# Minibinder variants against a dienelactone hydrolase family protein

The target is a dienelactone hydrolase family protein from Alphaproteobacteria, possibly a single domain of it.

Target sequence: MNTVKLTAADGHQFSAYKAGPEGATKGLVVVQEIFGVNSHMRFASDTLARAGFAVIAPALFDRVERDVELGYTSETVQKGLELRAGITEEQVMMDIEASAAALGLTSIGIIGYCWGGTIAWWGATRSKSFKAACGWYGGGIAPTRSETP

Starting binder: MIIRLTDSDGEVYDVELGDDGAKVLNQPDIPNANLLLFYDREDNFVMLRDIETGEQVAFLKDVTVERID

Here is the predicted structure of the unmutated complex.
Amino acid sequence: MNTVKLTAADGHQFSAYKAGPEGATKGLVVVQEIFGVNSHMRFASDTLARAGFAVIAPALFDRVERDVELGYTSETVQKGLELRAGITEEQVMMDIEASAAALGLTSIGIIGYCWGGTIAWWGATRSKSFKAACGWYGGGIAPTRSETP
Amino acid sequence: MIIRLTDSDGEVYDVELGDDGAKVLNQPDIPNANLLLFYDREDNFVMLRDIETGEQVAFLKDVTVERID
């Protein structure tokens, strides 16, 4: 398991899934849906890593409950919404900034899925850390960055 | 969150970004599902792509991006 521990600007410590080849020059912060960094988010991260990016996926739910991985049922949607409700936009911003810093690269993008897609656009409009942002709003399991110009 | 995207020709795209979808409020030909929204801050453009077909449904050059909600 490629998990690292990070510390946000307010002192909050959280886990992140990390993947990618050593020596990568471009990085991606991968932002979860309301289901945590589950197997689907790890698969998406690994797919981007195989495309050559250094990838980091912060566990945003750690601010409320650690080690959350939810499946895709009506019950887990309700749980995910409750967890999200406990997290402020400012806390999310601090977590994604810390994640970007941990990559140690100057060329970093942010990609997110559903709620994470909205967060990616928060990143692009509120932060200078990200050179590009991508929001993915649909049913794909393994998005690729090959469409970027 | 609602963002306003204005391209170099003055065309305005108001996009509602939610927890489970994106909706372009003032461009009825753009699908409300299966959208990829890509913003390149260095080259200053936004691209909207239909994930299902792979089709580019909008390309906004020299874009201005603002949060309006």

All structures and outcomes here are computed predictions of the interface, not measurements.

## N34F+L37K+I51K

With N34F+L37K+I51K, the binder is predicted to bind far more weakly than its parent, the best design so far, and has no reliable pose. In the parent, strand residue L37 packs against target W121 and Y137, while loop residues N34 and I51 meet target Y137 and W136, respectively. Lysines may suit these aromatic surroundings poorly, but the changes cannot be separated.

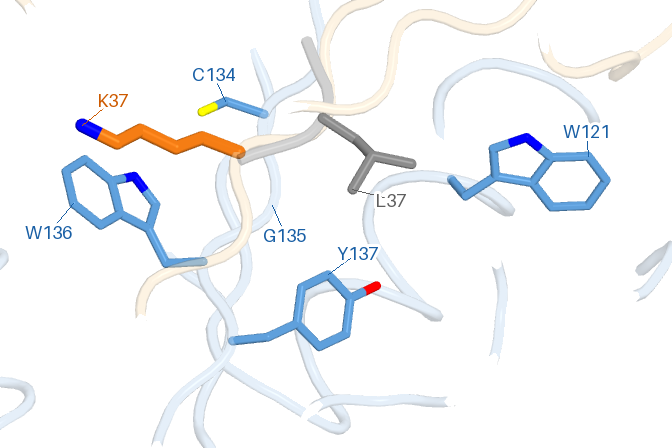
L37K near target W121, G135 and Y137, with the old side chain gray, the new one orange and target residues blue. Only one of the repeated predictions is pictured each time, with dashes for its possible hydrogen bonds; only those that persist from model to model count as bonds in the text.

## N34P+R41V+V65I

N34P+R41V+V65I is also predicted to bind much more weakly, with no dependable pose. The parent's loop residue R41 hydrogen-bonds to the backbone of target A124, S127 and F130, which a valine side chain cannot do. Proline removes binder N34's backbone NH, possibly disturbing its bond to target Y137. Binder V65 only grazes the target.

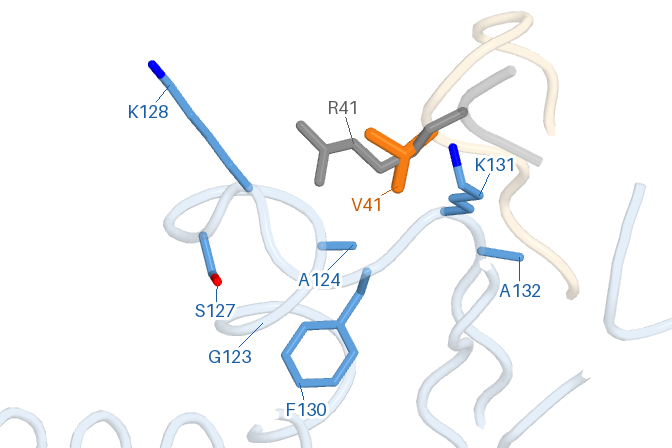
R41V beside target A124, S127, F130 and K131.

## L25R+R41P

Predicted binding is far weaker for L25R+R41P, and the pose is uncertain. Binder L25 has no lasting target contact, so suspicion falls on position 41. Proline lacks both arginine's side-chain donors and a backbone NH that may serve in pairing with target K131.

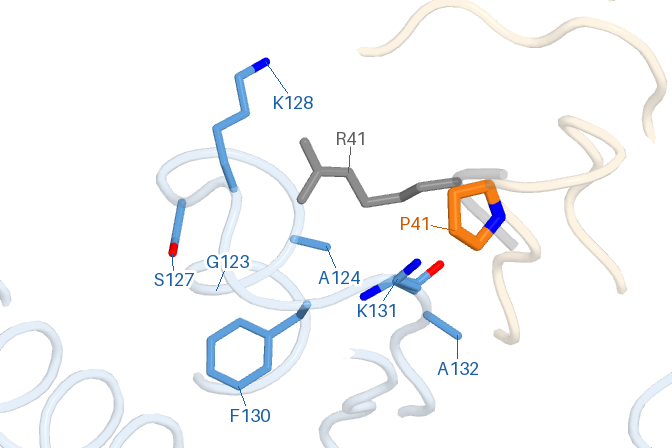
R41P laid onto the parent's pose, near target A124, S127, F130 and K131.

## Y39V

Y39V alone is predicted to bind much more weakly and leaves no trustworthy pose. Binder Y39 pairs its strand backbone with target A133 and packs against helix residues W121 and A124. Valine suits strands but is probably too short to cover that helix.

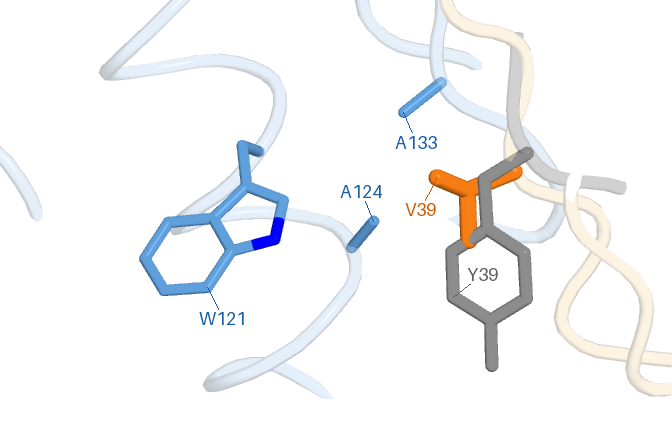
Y39V with target W121, A124 and A133.

## E11V+L36I+R41P

The model has E11V+L36I+R41P binding far more weakly, without a settled pose. In the parent, E11 makes no regular target contact, and L36 rests on target C134 and W136. R41P recurs with different companions, strengthening the case against it without isolating it.

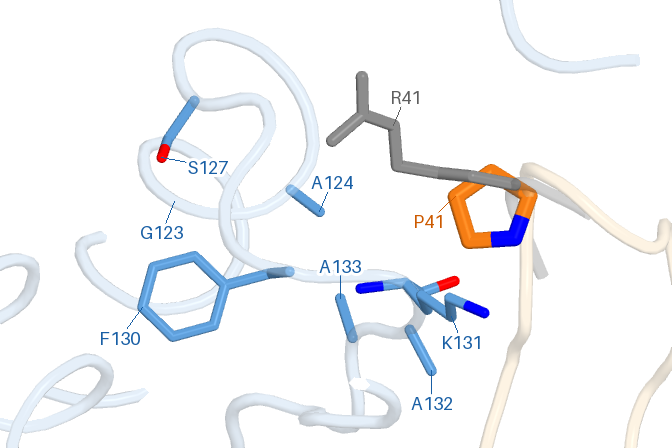
R41P near target A124, S127, F130 and K131.

## D19M

D19M is predicted to bind much more weakly, and its placement is unreliable. The binder's loop residue D19 forms a salt bridge with target R84 and a backbone hydrogen bond with W115. Uncharged methionine cannot make that bridge, which likely helps anchor the loop.

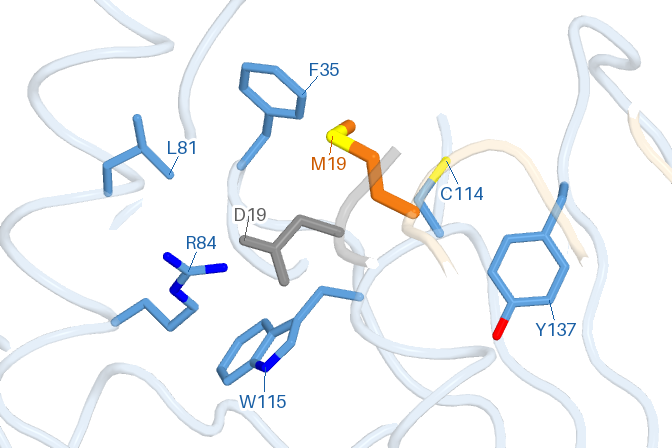
D19M laid onto the parent's pose, beside target R84, C114 and W115.

## I3V+D19N+L37F

For I3V+D19N+L37F, the prediction is weaker binding. Binder V3 still meets target W121, and F37 packs against G117, W121 and the A133–G135 strand, though no longer Y137. Binder N19 keeps aspartate's shape but loses the salt bridge to target R84, a plausible cost that may mask any benefit from the ring.

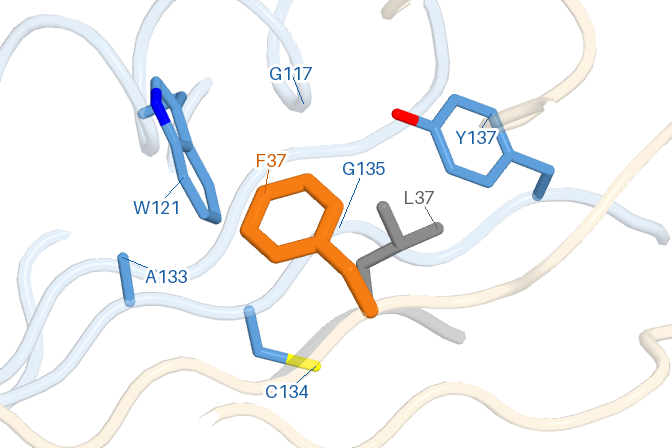
L37F among target G117, W121, A133 and G135.

## D19Q

On its own, D19Q is predicted to bind more weakly. Glutamine only brushes target R84 and W115, losing both the salt bridge and the backbone bond. Polarity apparently cannot replace negative charge here.

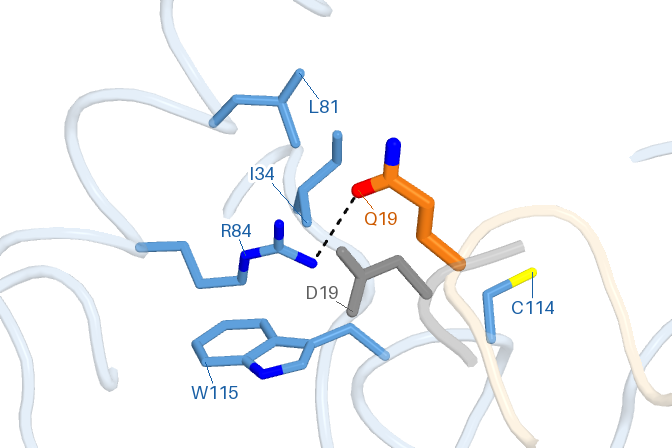
D19Q near target L81, R84 and W115.

## L37W

L37W is predicted to bind more tightly and becomes the parent. Tryptophan keeps leucine's packing on target W121 and Y137 and its backbone bond to G135, while extending to A120 and along A133–G135. It also hydrogen-bonds to target Y137. The large ring probably fills the space between helix and strand better, outweighing lost contacts such as binder D19's backbone bond to target W115.

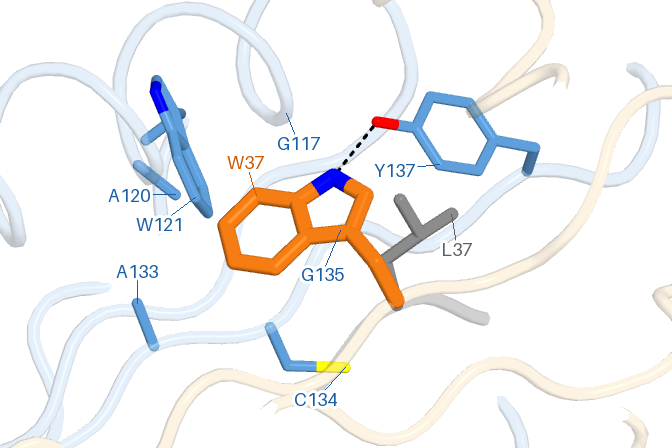
L37W among target A120, W121, G135 and Y137.

## D19P+L36V+R67K

D19P+L36V+R67K is expected to bind far more weakly. Binder P19 gives up the salt bridge to target R84 and the packing on W115, while V36 keeps target W136 but loses Y137. Binder K67 no longer sits near the like charge of target R126. Earlier results make the missing aspartate the leading suspect.

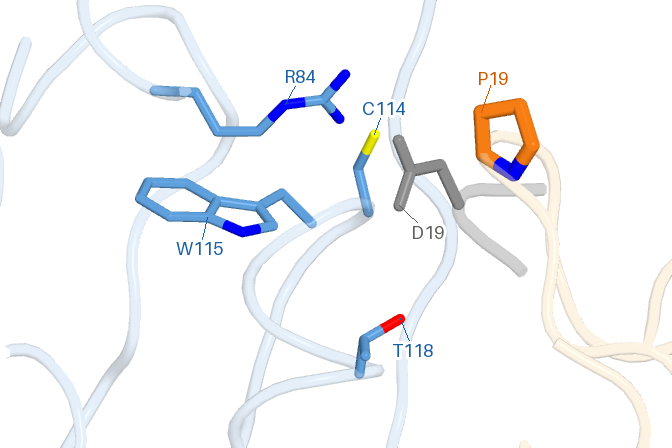
D19P beside target R84, C114 and W115.

## L17I+G21M+F38S

Modelled binding is much weaker with L17I+G21M+F38S. Binder I17 retains target W121 and adds T118, while M21, like glycine, scarcely meets target Y137. Serine at strand position 38 contacts target C134 but loses the ring's packing on A132 and T148. That loss could matter, as could replacing the glycine.

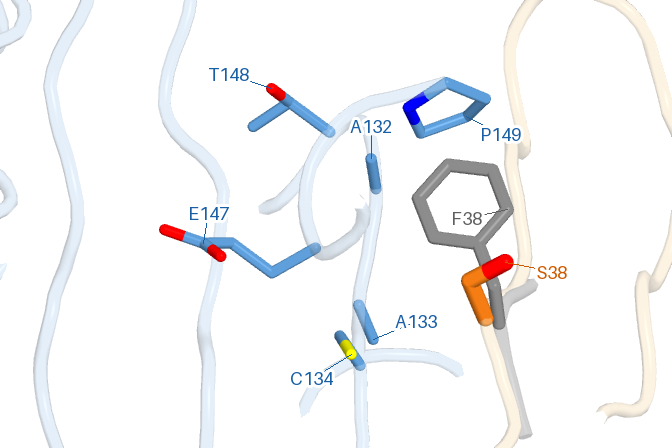
F38S with target A132, C134 and T148.

## L5R+F45L+V65L

L5R+F45L+V65L is predicted to bind far more weakly, and no convincing pose emerges. The parent's L5 and V65 both lie against target W121, whereas F45 has no consistent contact. Arginine may disrupt that nonpolar cluster or the binder's core, though it is not tested alone.

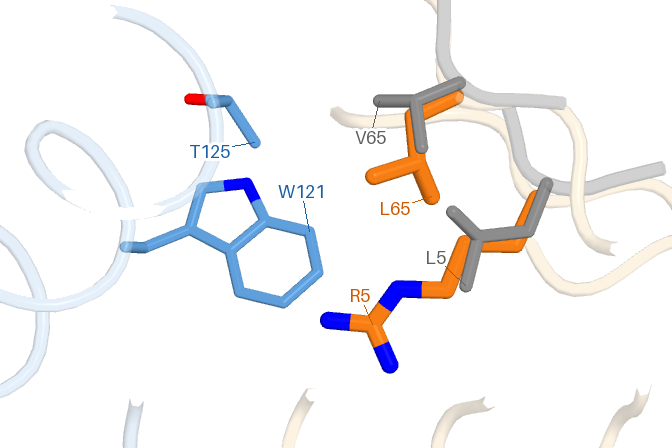
V65L and L5R near target W121 and T125.

## G21R

The single change G21R is predicted to bind much more weakly. This strand position hardly touches target Y137 before or after, but contacts around it shift. Binder W37 loses its hydrogen bond to Y137 and I51 its packing there, while A22 and N34 gain contacts with it. Together with G21M, this hints that a long side chain disturbs the local fit.

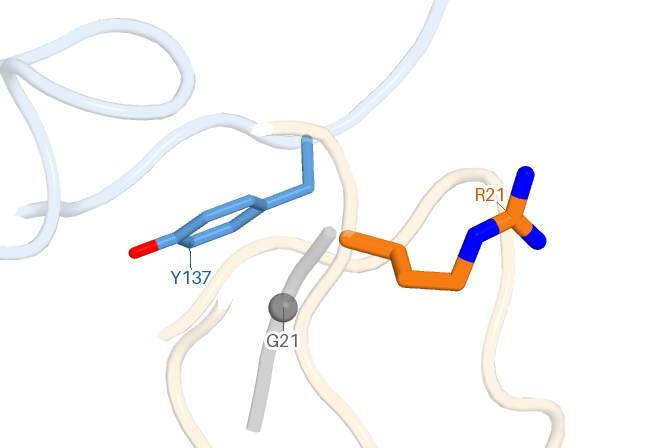
G21R near target Y137.

## G18M+Y39I+R41S

G18M+Y39I+R41S gives far weaker predicted binding and an unresolved pose. Binder G18 lies close to target T118 and Y137, where methionine might be crowded. Isoleucine removes binder Y39's ring from the target helix, and serine is probably too short for R41's hydrogen bonds. Any of these could contribute.

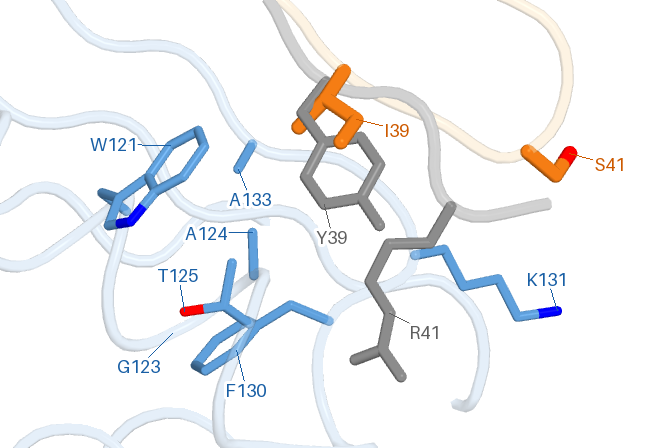
Y39I and R41S with target W121, A124, F130 and K131.

## R41K+E42I+V65P

R41K+E42I+V65P is predicted to bind more tightly, and all three changes carry forward. Binder K41 keeps the hydrogen bonds to the backbone of target A124 and S127, losing that to F130. Unlike valine, proline or serine, it remains a long, positive donor. Binder I42 packs on target K131 without glutamate's salt bridge, and P65 still meets target W121. These contacts do not clearly explain the gain.

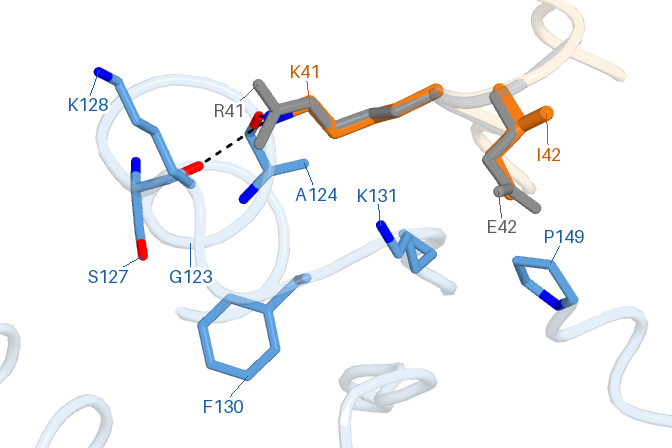
R41K and E42I beside target A124, S127, F130 and K131.

## L35F+L36R

Tighter binding is predicted for L35F+L36R, which becomes the parent. Binder F35, like leucine, only skims target Y137. Binder R36 keeps the packing on target W136 and Y137 and adds hydrogen bonds to the backbone of Y137 and G139. Its long stem and polar tip make it the likelier contributor, though the pair is only tested together.

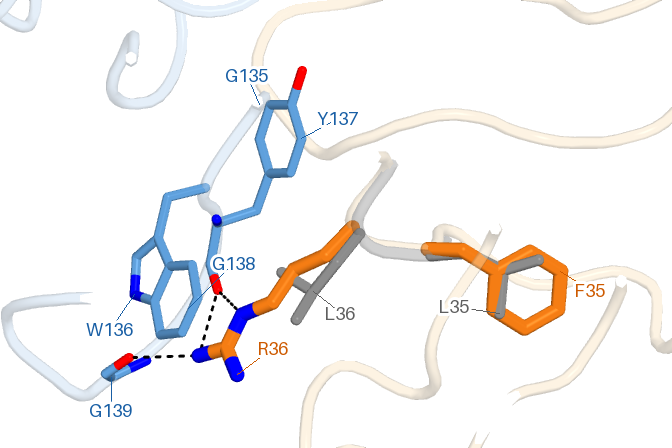
L36R and L35F near target W136, Y137 and G139.

## N32D

N32D is predicted to bind about as tightly as the parent and is not kept. Neither asparagine nor aspartate at this loop position makes sustained contact with the target.

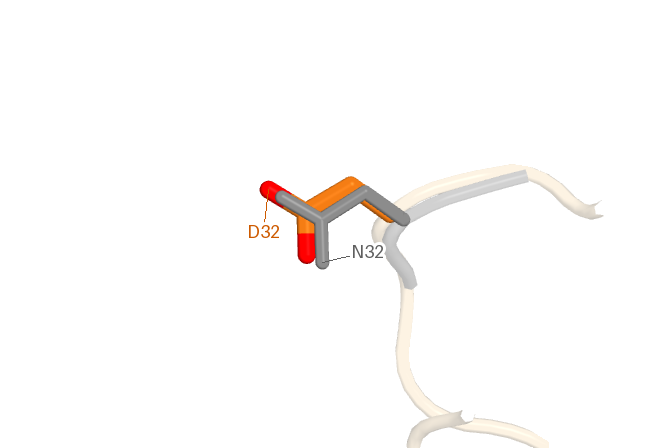
N32D, with no target residue close enough to draw.

## I2K+Q27K+N32D

With I2K+Q27K+N32D, the binder is predicted to bind more tightly, and the changes are kept. None of these positions holds a target contact before or after, so contacts offer no explanation. Since N32D alone is neutral, the lysines or the combination may act through overall charge or the binder's fold.

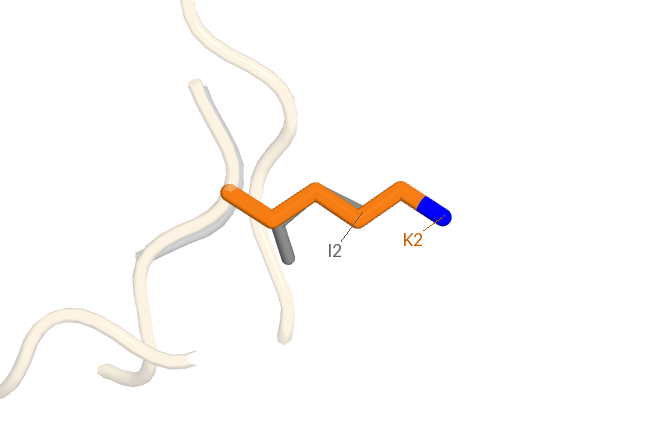
I2K, with no target residue near enough to show.

## The final design

The best design carries I2K+Q27K+N32D+L35F+L36R+L37W+R41K+E42I+V65P. It is predicted to bind far more tightly than the starting binder, with a confidently modelled interface.

Final binder: MKIRLTDSDGEVYDVELGDDGAKVLNKPDIPDANFRWFYDKIDNFVMLRDIETGEQVAFLKDVTPERID

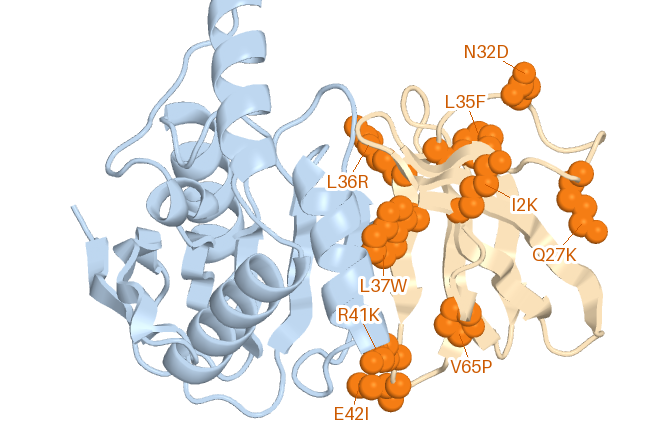
The final complex, with the target pale blue, the binder pale orange and side chains that differ from the start as orange spheres.

## What this target wants

The predictions favor a binder strand that pairs with target A133 and G135 and carries large aromatic side chains. Tryptophan at binder position 37 and tyrosine at 39 have support from single changes, and F38 covers target A132, T148 and P149. Nonpolar binder residues M1, I3, L5, L17, V46 and P65 gather around target W121.

At the edges, the predictions favor aspartate at binder position 19, facing target R84. They also lean toward lysine or arginine at 41 and arginine at 36, where long donors reach the target backbone, though this evidence comes from combined changes.

They argue against neutralizing binder D19, shrinking Y39 or putting a long side chain at G21. Less directly, they disfavor short residues or proline at 41, serine at 38, and positive charge at 5 or 37, beside target W121.